# Designing a minibinder for a DUF4783 domain-containing protein

The target is a DUF4783 domain-containing protein from Bacteroidota, and the sequence shown may be just one domain of it. The site lies mostly on beta strands and mixes aromatic, small and charged residues.

Target sequence: MAGPFEDVVAALKKGDVTALSKQLDKTVEINIGGRSNSYSKAQADIILKDFFEKNQVKSFELIHQGEAGGGSRFGVGKLVTSGGEFRLSFFLQKKGDVLVLNELRFESK

Starting minibinder, 64 residues: SEEVRRAVERLAKNWFRYVSGSIGEDEFRRAVRAEVRRVGRARFLEAVKGFEPDARELMLRLRN

A model of the two together, with the target as the first chain:
Amino acid sequence: MAGPFEDVVAALKKGDVTALSKQLDKTVEINIGGRSNSYSKAQADIILKDFFEKNQVKSFELIHQGEAGGGSRFGVGKLVTSGGEFRLSFFLQKKGDVLVLNELRFESK
Amino acid sequence: SEEVRRAVERLAKNWFRYVSGSIGEDEFRRAVRAEVRRVGRARFLEAVKGFEPDARELMLRLRN
Repeated sequence: MAGPFEDVVAALKKGDVTALSKQLDKTVEINIGGRSNSYSKAQADIILKDFFEKNQVKSFELIHQGEAGGGSRFGVGKLVTSGGEFRLSFFLQKKGDVLVLNELRFESK
Repeated sequence: SEEVRRAVERLAKNWFRYVSGSIGEDEFRRAVRAEVRRVGRARFLEAVKGFEPDARELMLRLRN
């Protein structure tokens, strides 16, 4: 039975930004290349679509995952794209009974 | 309490950033100390109970 964490991983493996965006919280922090900004879900969707348009996903491999308190979960993986390889870290925060994706960090390799 | 819940949320994000390698121990320590200032020692101690032992132990050490 797949949950939000597994849905995020599956979306990343497919390069399916629409599926990824369905997991987003109302406010999402996105850090690309060390620059971090807070976005609405709608703005984050635009940012992520632009990123993955320029960096078409070839593969994603989850390297590490864990819990970070309060029922939250996180993952770290290797994202291989047409624009290079990235270390992708992502964080799902528990809000009530649901986990929502509200931080993504892309670090070039 | 709401203050404790918020503290858990902020600490969880900083713990994630630390263990994922995005920030170093100095930056994590500053985040821990900022949280103590924000919510006070009692609420901070309550918040860290929501973390696994390794995270809790480090947060308590870095508070000092």

None of these binders has been made or tested, so every structure and binding effect is computed rather than measured.

The binder meets the site mainly through its first helix, with further contacts from loops. Edits always refer to the binder, and each mutant is compared with the incumbent, the best design so far.

1. Is p.Phe51Ser harmful or helpful? Neither, according to the prediction. The binder's Phe51 sits in a loop and rests against target Ala68 and Gly69, whereas serine only grazes Gly69. The ring's contact seems to contribute little, and the starting design remains the incumbent.

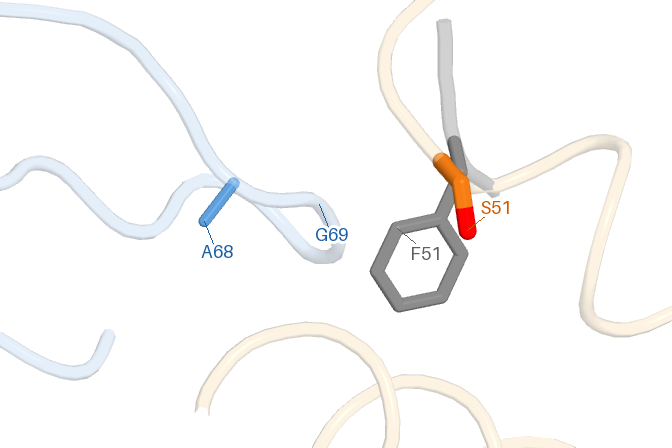
The p.Phe51Ser edit, with the old side chain in gray, the new one in orange and target Ala68 and Gly69 in blue. These views use one predicted model apiece and draw its polar contacts as dashes; the text goes by what most predictions agree on, which may be fewer bonds.

2. Would p.Lys13Glu be considered an affinity-maturing change? No, it severely erodes predicted affinity and is dropped. From the binder's first helix, Lys13 lies against target Phe91, hydrogen-bonds to Asn102 and forms a salt bridge with Glu103. Glutamate merely brushes target Ala68 and Phe91, and the pose shifts, costing binder Glu9 and Ala12 their original packing. Repulsion from the target's Glu103 is a likely contributor.

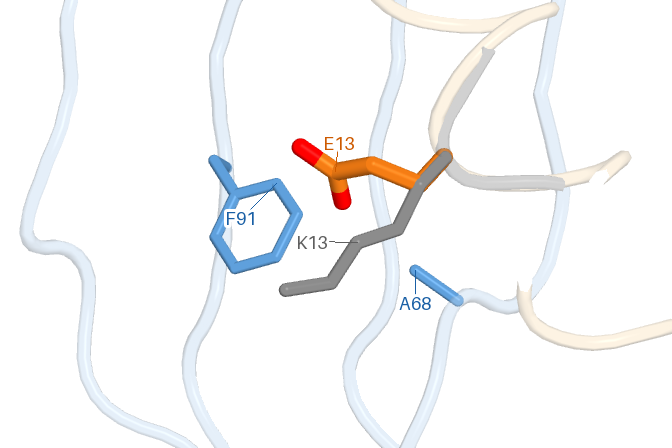
The p.Lys13Glu edit near target Ala68 and Phe91, with the old binder superimposed on the new pose.

3. Would p.Lys13His with p.Ser20Asp be a gain or a loss for binding to the target? A large predicted loss, so the incumbent stays. The binder adopts a different pose, in which His13 hydrogen-bonds to target Glu107. Asp20 trades serine's backbone hydrogen bond to target Arg87 for a salt bridge and also meets target Lys109. These contacts apparently cannot replace the lysine's network, though the effects of the two edits cannot be separated.

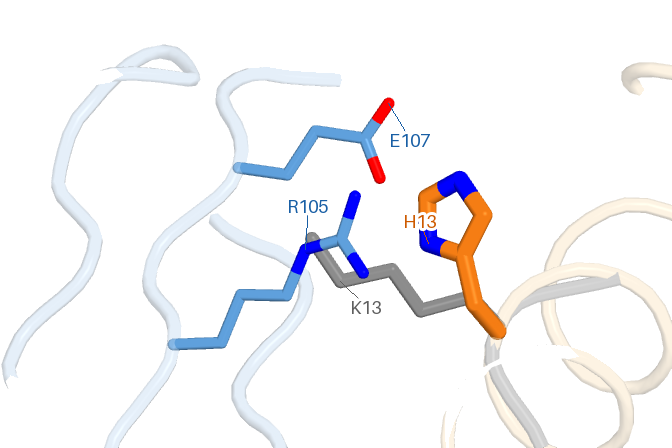
The p.Lys13His edit near target Arg105 and Glu107, with the old binder superimposed on the new pose.

4. Is p.Arg17Ser harmful or helpful? Very harmful, in the model, and arginine stays. Arg17, a helical turn beyond the binder's Lys13, forms salt bridges with target Glu29 and Glu103. Serine loses both and only skims target Arg105. The bridges seem to outweigh any cost of holding two arginines close together.

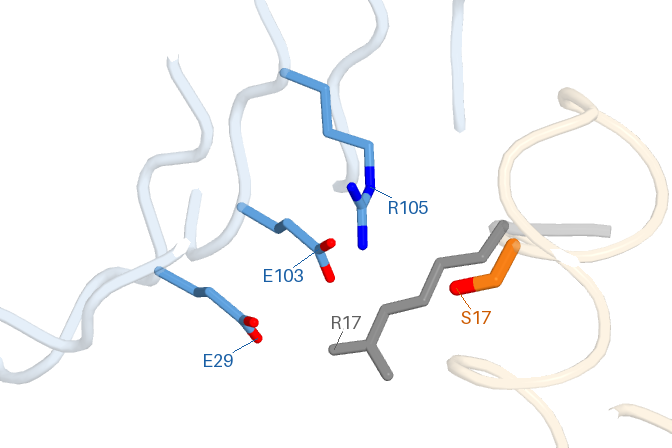
The p.Arg17Ser edit beside target Glu29, Glu103 and Arg105.

5. Would p.Glu9Gln count as an affinity-maturing change? No, computed affinity stays flat, and the edit is not kept. Either residue leans from the first helix onto target Gln93, and glutamine adds a hydrogen bond to it through its own backbone. Neither that bond nor the charge appears to matter much.

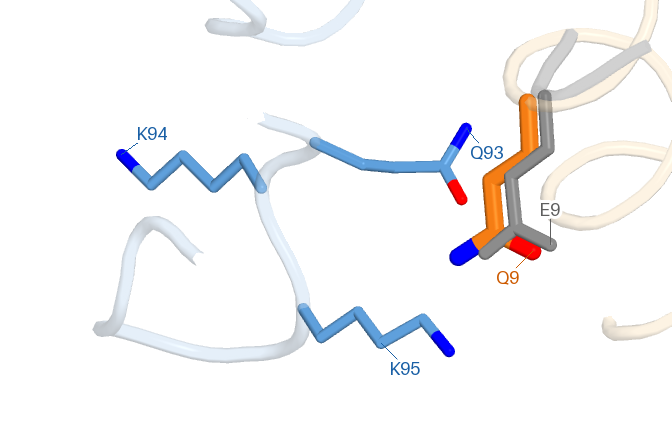
The p.Glu9Gln edit beside target Gln93, Lys94 and Lys95.

6. Would p.Ser20Ala be a gain or a loss for binding? A predicted gain, and this mutant becomes the incumbent. At the end of the first helix, the backbone of Ser20 hydrogen-bonds to target Arg87, while alanine sits lightly against target Val76, Arg87 and Ser89. The contacts do not explain the gain, but alanine's preference for helices may help.

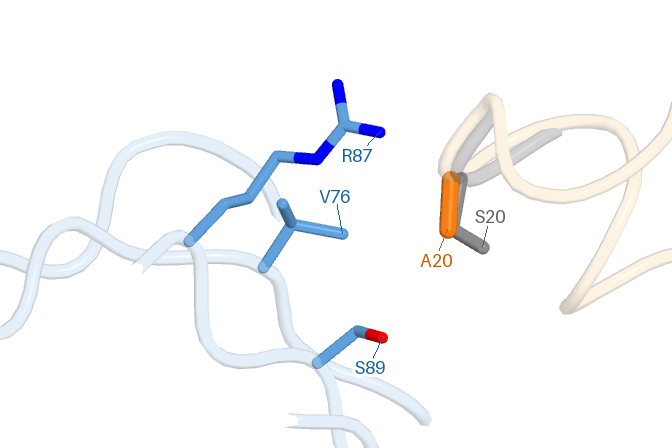
The p.Ser20Ala edit beside target Val76, Arg87 and Ser89.

7. Is p.Lys13Ala with p.Phe16His harmful or helpful? Very harmful, the prediction suggests, and neither edit is kept. The binder's Phe16 nestles among target Phe74, Ser89, Phe90, Phe91, Glu103 and Arg105. With that ring made smaller and more polar, and the lysine's charge gone, the mutant cannot be reliably placed on the target. Either edit could be responsible, or both.

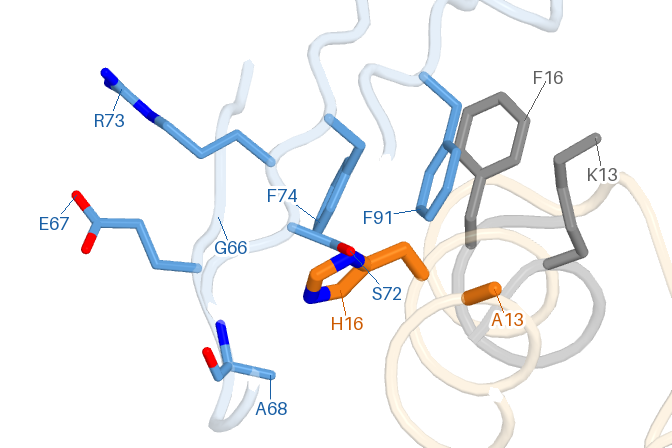
The p.Phe16His and p.Lys13Ala edits, with target residues including Ala68, Phe74 and Phe91.

8. Would p.Ala12Gly be considered an affinity-maturing change? Yes, it matures predicted affinity and joins p.Ser20Ala in the incumbent. Alanine presses against target Ala68 and Phe91, whereas glycine hardly reaches them. Glycine usually destabilizes a helix, but removing the methyl group here may let the first helix settle more comfortably onto the strands.

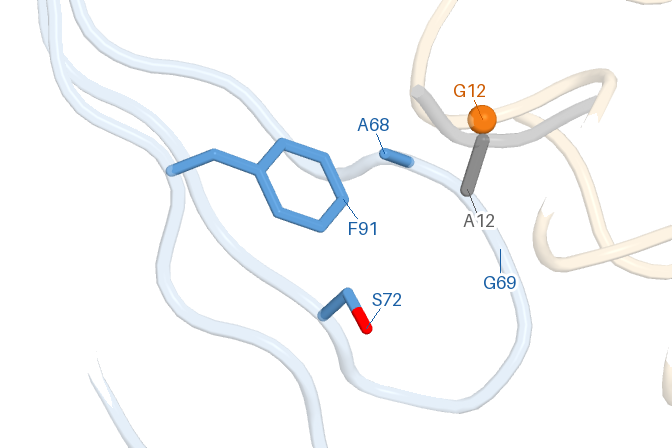
The p.Ala12Gly edit beside target Ala68, Gly69, Ser72 and Phe91.

9. Would p.Arg43Met with p.Glu52Asp be a gain or a loss for binding? Neither one, as computed, so the incumbent stands. Position 43, in the binder's third helix, has no lasting contact with the target before or after. At loop position 52, either acid just grazes target Glu67. Binder Trp15 gains contact with target Ala68, without evident benefit.

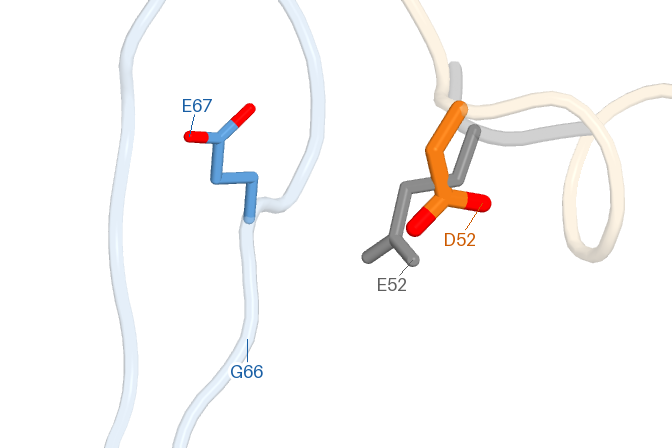
The p.Glu52Asp edit beside target Gly66 and Glu67.

10. Is p.Arg17Gln harmful or helpful? Harmful, by prediction, and it is set aside. Glutamine hydrogen-bonds to target Glu103 but forms neither of arginine's salt bridges, and binder Ser22 loses its packing against target Arg105. Taken with the serine mutant, this suggests that a neutral hydrogen bond only partly substitutes for positive charge.

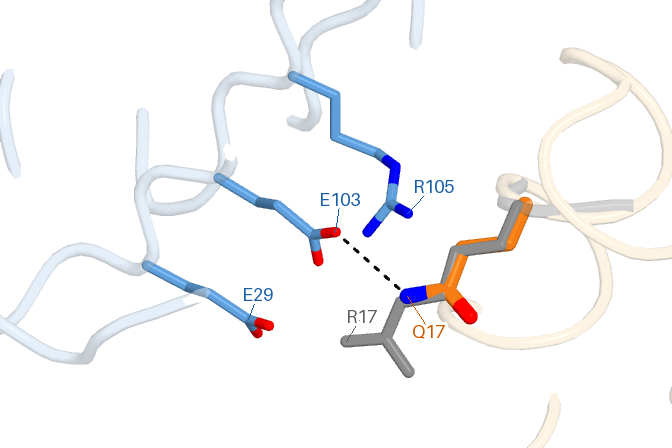
The p.Arg17Gln edit beside target Glu29, Glu103 and Arg105.

11. Would p.Phe16Ile count as an affinity-maturing change? No, it sharply erodes modelled affinity, and phenylalanine stays. The ring's broad contact around target Phe74 and Phe91 gives way to a complex with no dependable arrangement. Hydrophobicity alone seems insufficient, probably because branched isoleucine cannot cover the surface as a flat ring does.

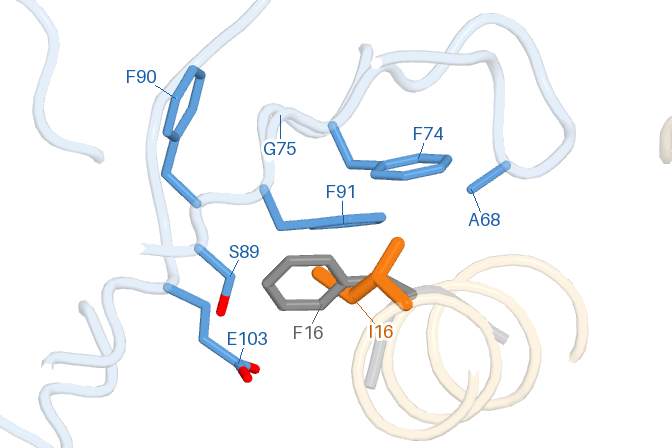
The p.Phe16Ile edit, with target residues including Phe74, Ser89, Phe90 and Phe91.

12. Would p.Phe51Trp be a gain or a loss for binding? A loss is expected, so the incumbent is unchanged. Tryptophan lies against target Ala68 and Gly69 just as phenylalanine does, so the contacts offer no explanation. Since serine is tolerated here, the binder's loop may accept a smaller side chain more readily than a larger one.

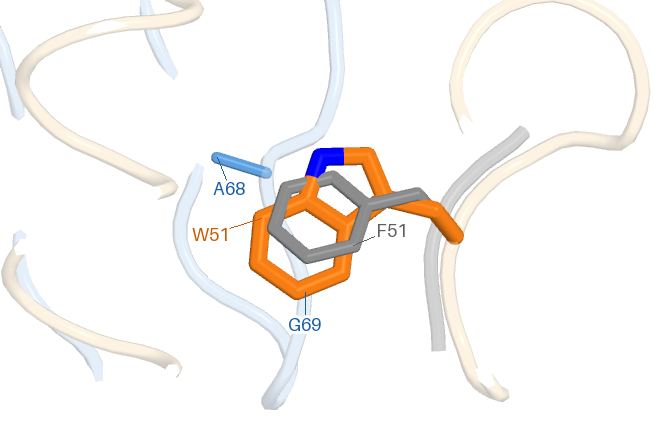
The p.Phe51Trp edit beside target Ala68 and Gly69.

13. Is p.Gly24Ser with p.Glu52Pro harmful or helpful? Helpful, in the prediction, and both loop edits enter the incumbent. Position 24 makes no persistent target contact with either residue. Pro52 rests against target Glu67, which glutamate only brushes, and binder Trp15 gains a hydrogen bond to that residue's backbone. Proline may stiffen the loop while removing an unfavorable charge, but neither edit is tried alone, so the credit belongs to the pair.

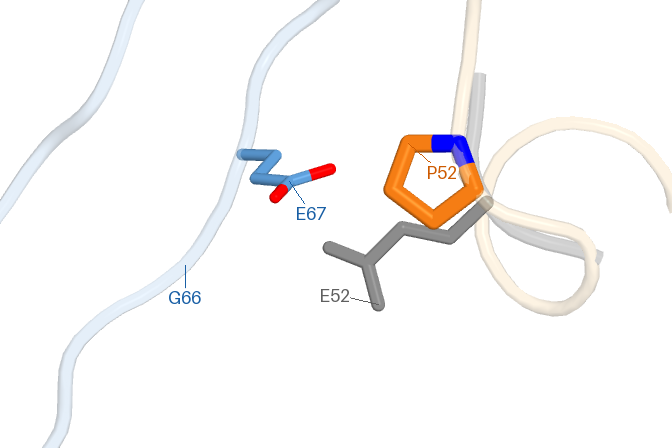
The p.Glu52Pro edit beside target Gly66 and Glu67.

14. Would p.Ala20Lys be considered an affinity-maturing change? No, predicted affinity falls steeply, and alanine stays. Lysine keeps the backbone hydrogen bond that Ala20 now makes to target Arg87 and adds a hydrogen bond and packing with Ser89. However, it brings positive charge near target Arg105, which loses its packing with binder Phe16 and its hydrogen bond with binder Ser22. Binder Trp15 also parts from target Phe74. Repulsion and crowding plausibly outweigh the new contacts.

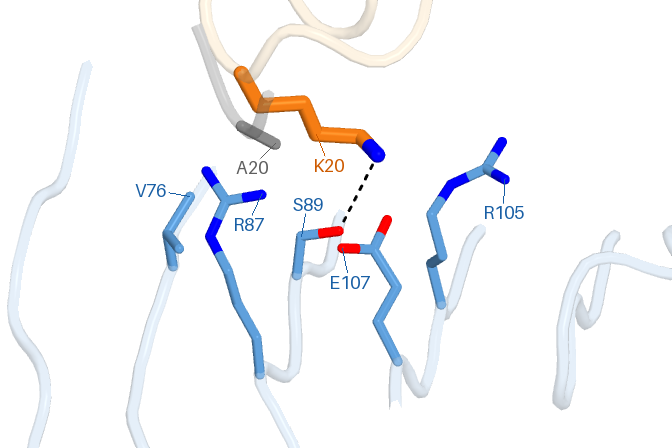
The p.Ala20Lys edit beside target Val76, Arg87, Ser89, Arg105 and Glu107.

15. Would p.Gly12Gln with p.Lys13Gln be a gain or a loss for binding? A heavy computed loss, and both are dropped. Gln12 hydrogen-bonds to target Ser72 and the backbone of Ala68 and Gly69, and packs where glycine hardly reaches. Gln13 still meets target Phe91 but gives up Asn102 and Glu103, while binder Trp15 loses its hold on target Glu67 and Phe74. Added bulk and lost charge may both contribute.

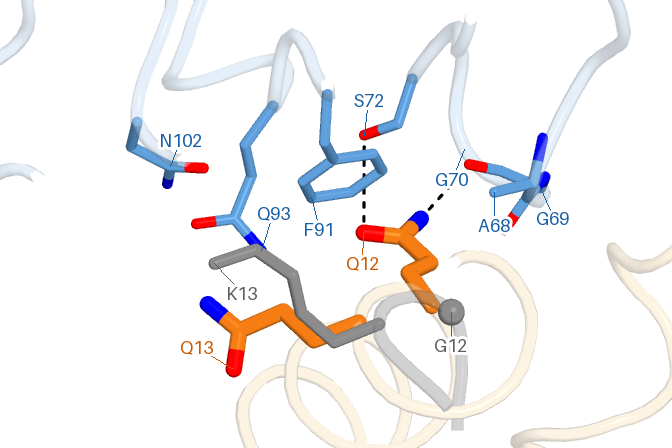
The p.Gly12Gln and p.Lys13Gln edits, with target residues including Ala68, Gly69, Ser72, Phe91 and Asn102.

16. Is p.Gly12Met with p.Lys13His harmful or helpful? Very harmful, as modelled, so the incumbent holds. Met12 spreads across target Glu67, Ala68, Ser72, Arg73, Phe74 and Phe91, but His13 retains only Phe91 of the lysine's partners. Binder Val8 and Phe51 lose contact with target Gly69, and binder Trp15 loses its hydrogen bond to target Glu67. The extra packing seems to displace existing contacts without making up for the missing salt bridge.

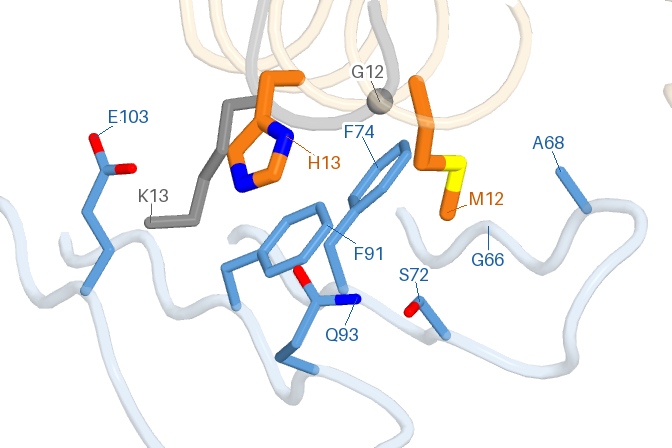
The p.Gly12Met and p.Lys13His edits, with target residues including Ala68, Ser72, Phe74, Phe91 and Glu103.

The best design of the series carries p.Ala12Gly, p.Ser20Ala, p.Gly24Ser and p.Glu52Pro. It is predicted to bind far better than the start, and its interface is modelled with confidence.

Final sequence: SEEVRRAVERLGKNWFRYVAGSISEDEFRRAVRAEVRRVGRARFLEAVKGFPPDARELMLRLRN

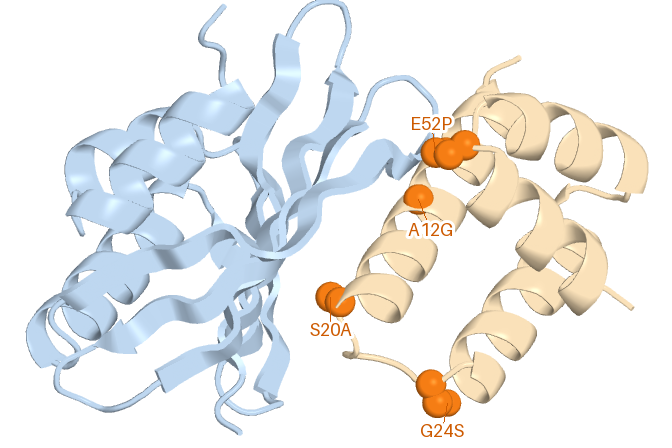
The whole final complex, with the target in pale blue, the binder in pale orange and side chains that differ from the start as orange spheres.

For this target, the predictions favor a helix that presents an aromatic ring alongside two long, positive side chains. Binder Phe16 covers the patch around target Phe74 and Phe91, Lys13 engages target Asn102 and Glu103, and Arg17 bridges target Glu29 and Glu103. Binder Trp15, Val19 and Ser22 add contacts, although no mutant probes them directly.

Around this core, the predictions favor small residues, with glycine at binder position 12 and alanine at 20, and they favor Pro52 together with Ser24 in the loops. They argue against replacing Lys13 or Arg17 with residues lacking positive charge, exchanging Phe16 for a branched side chain, enlarging Phe51, or placing lysine at position 20 near target Arg105. Bulk at position 12 also looks unpromising, though it is only tried alongside the loss of Lys13.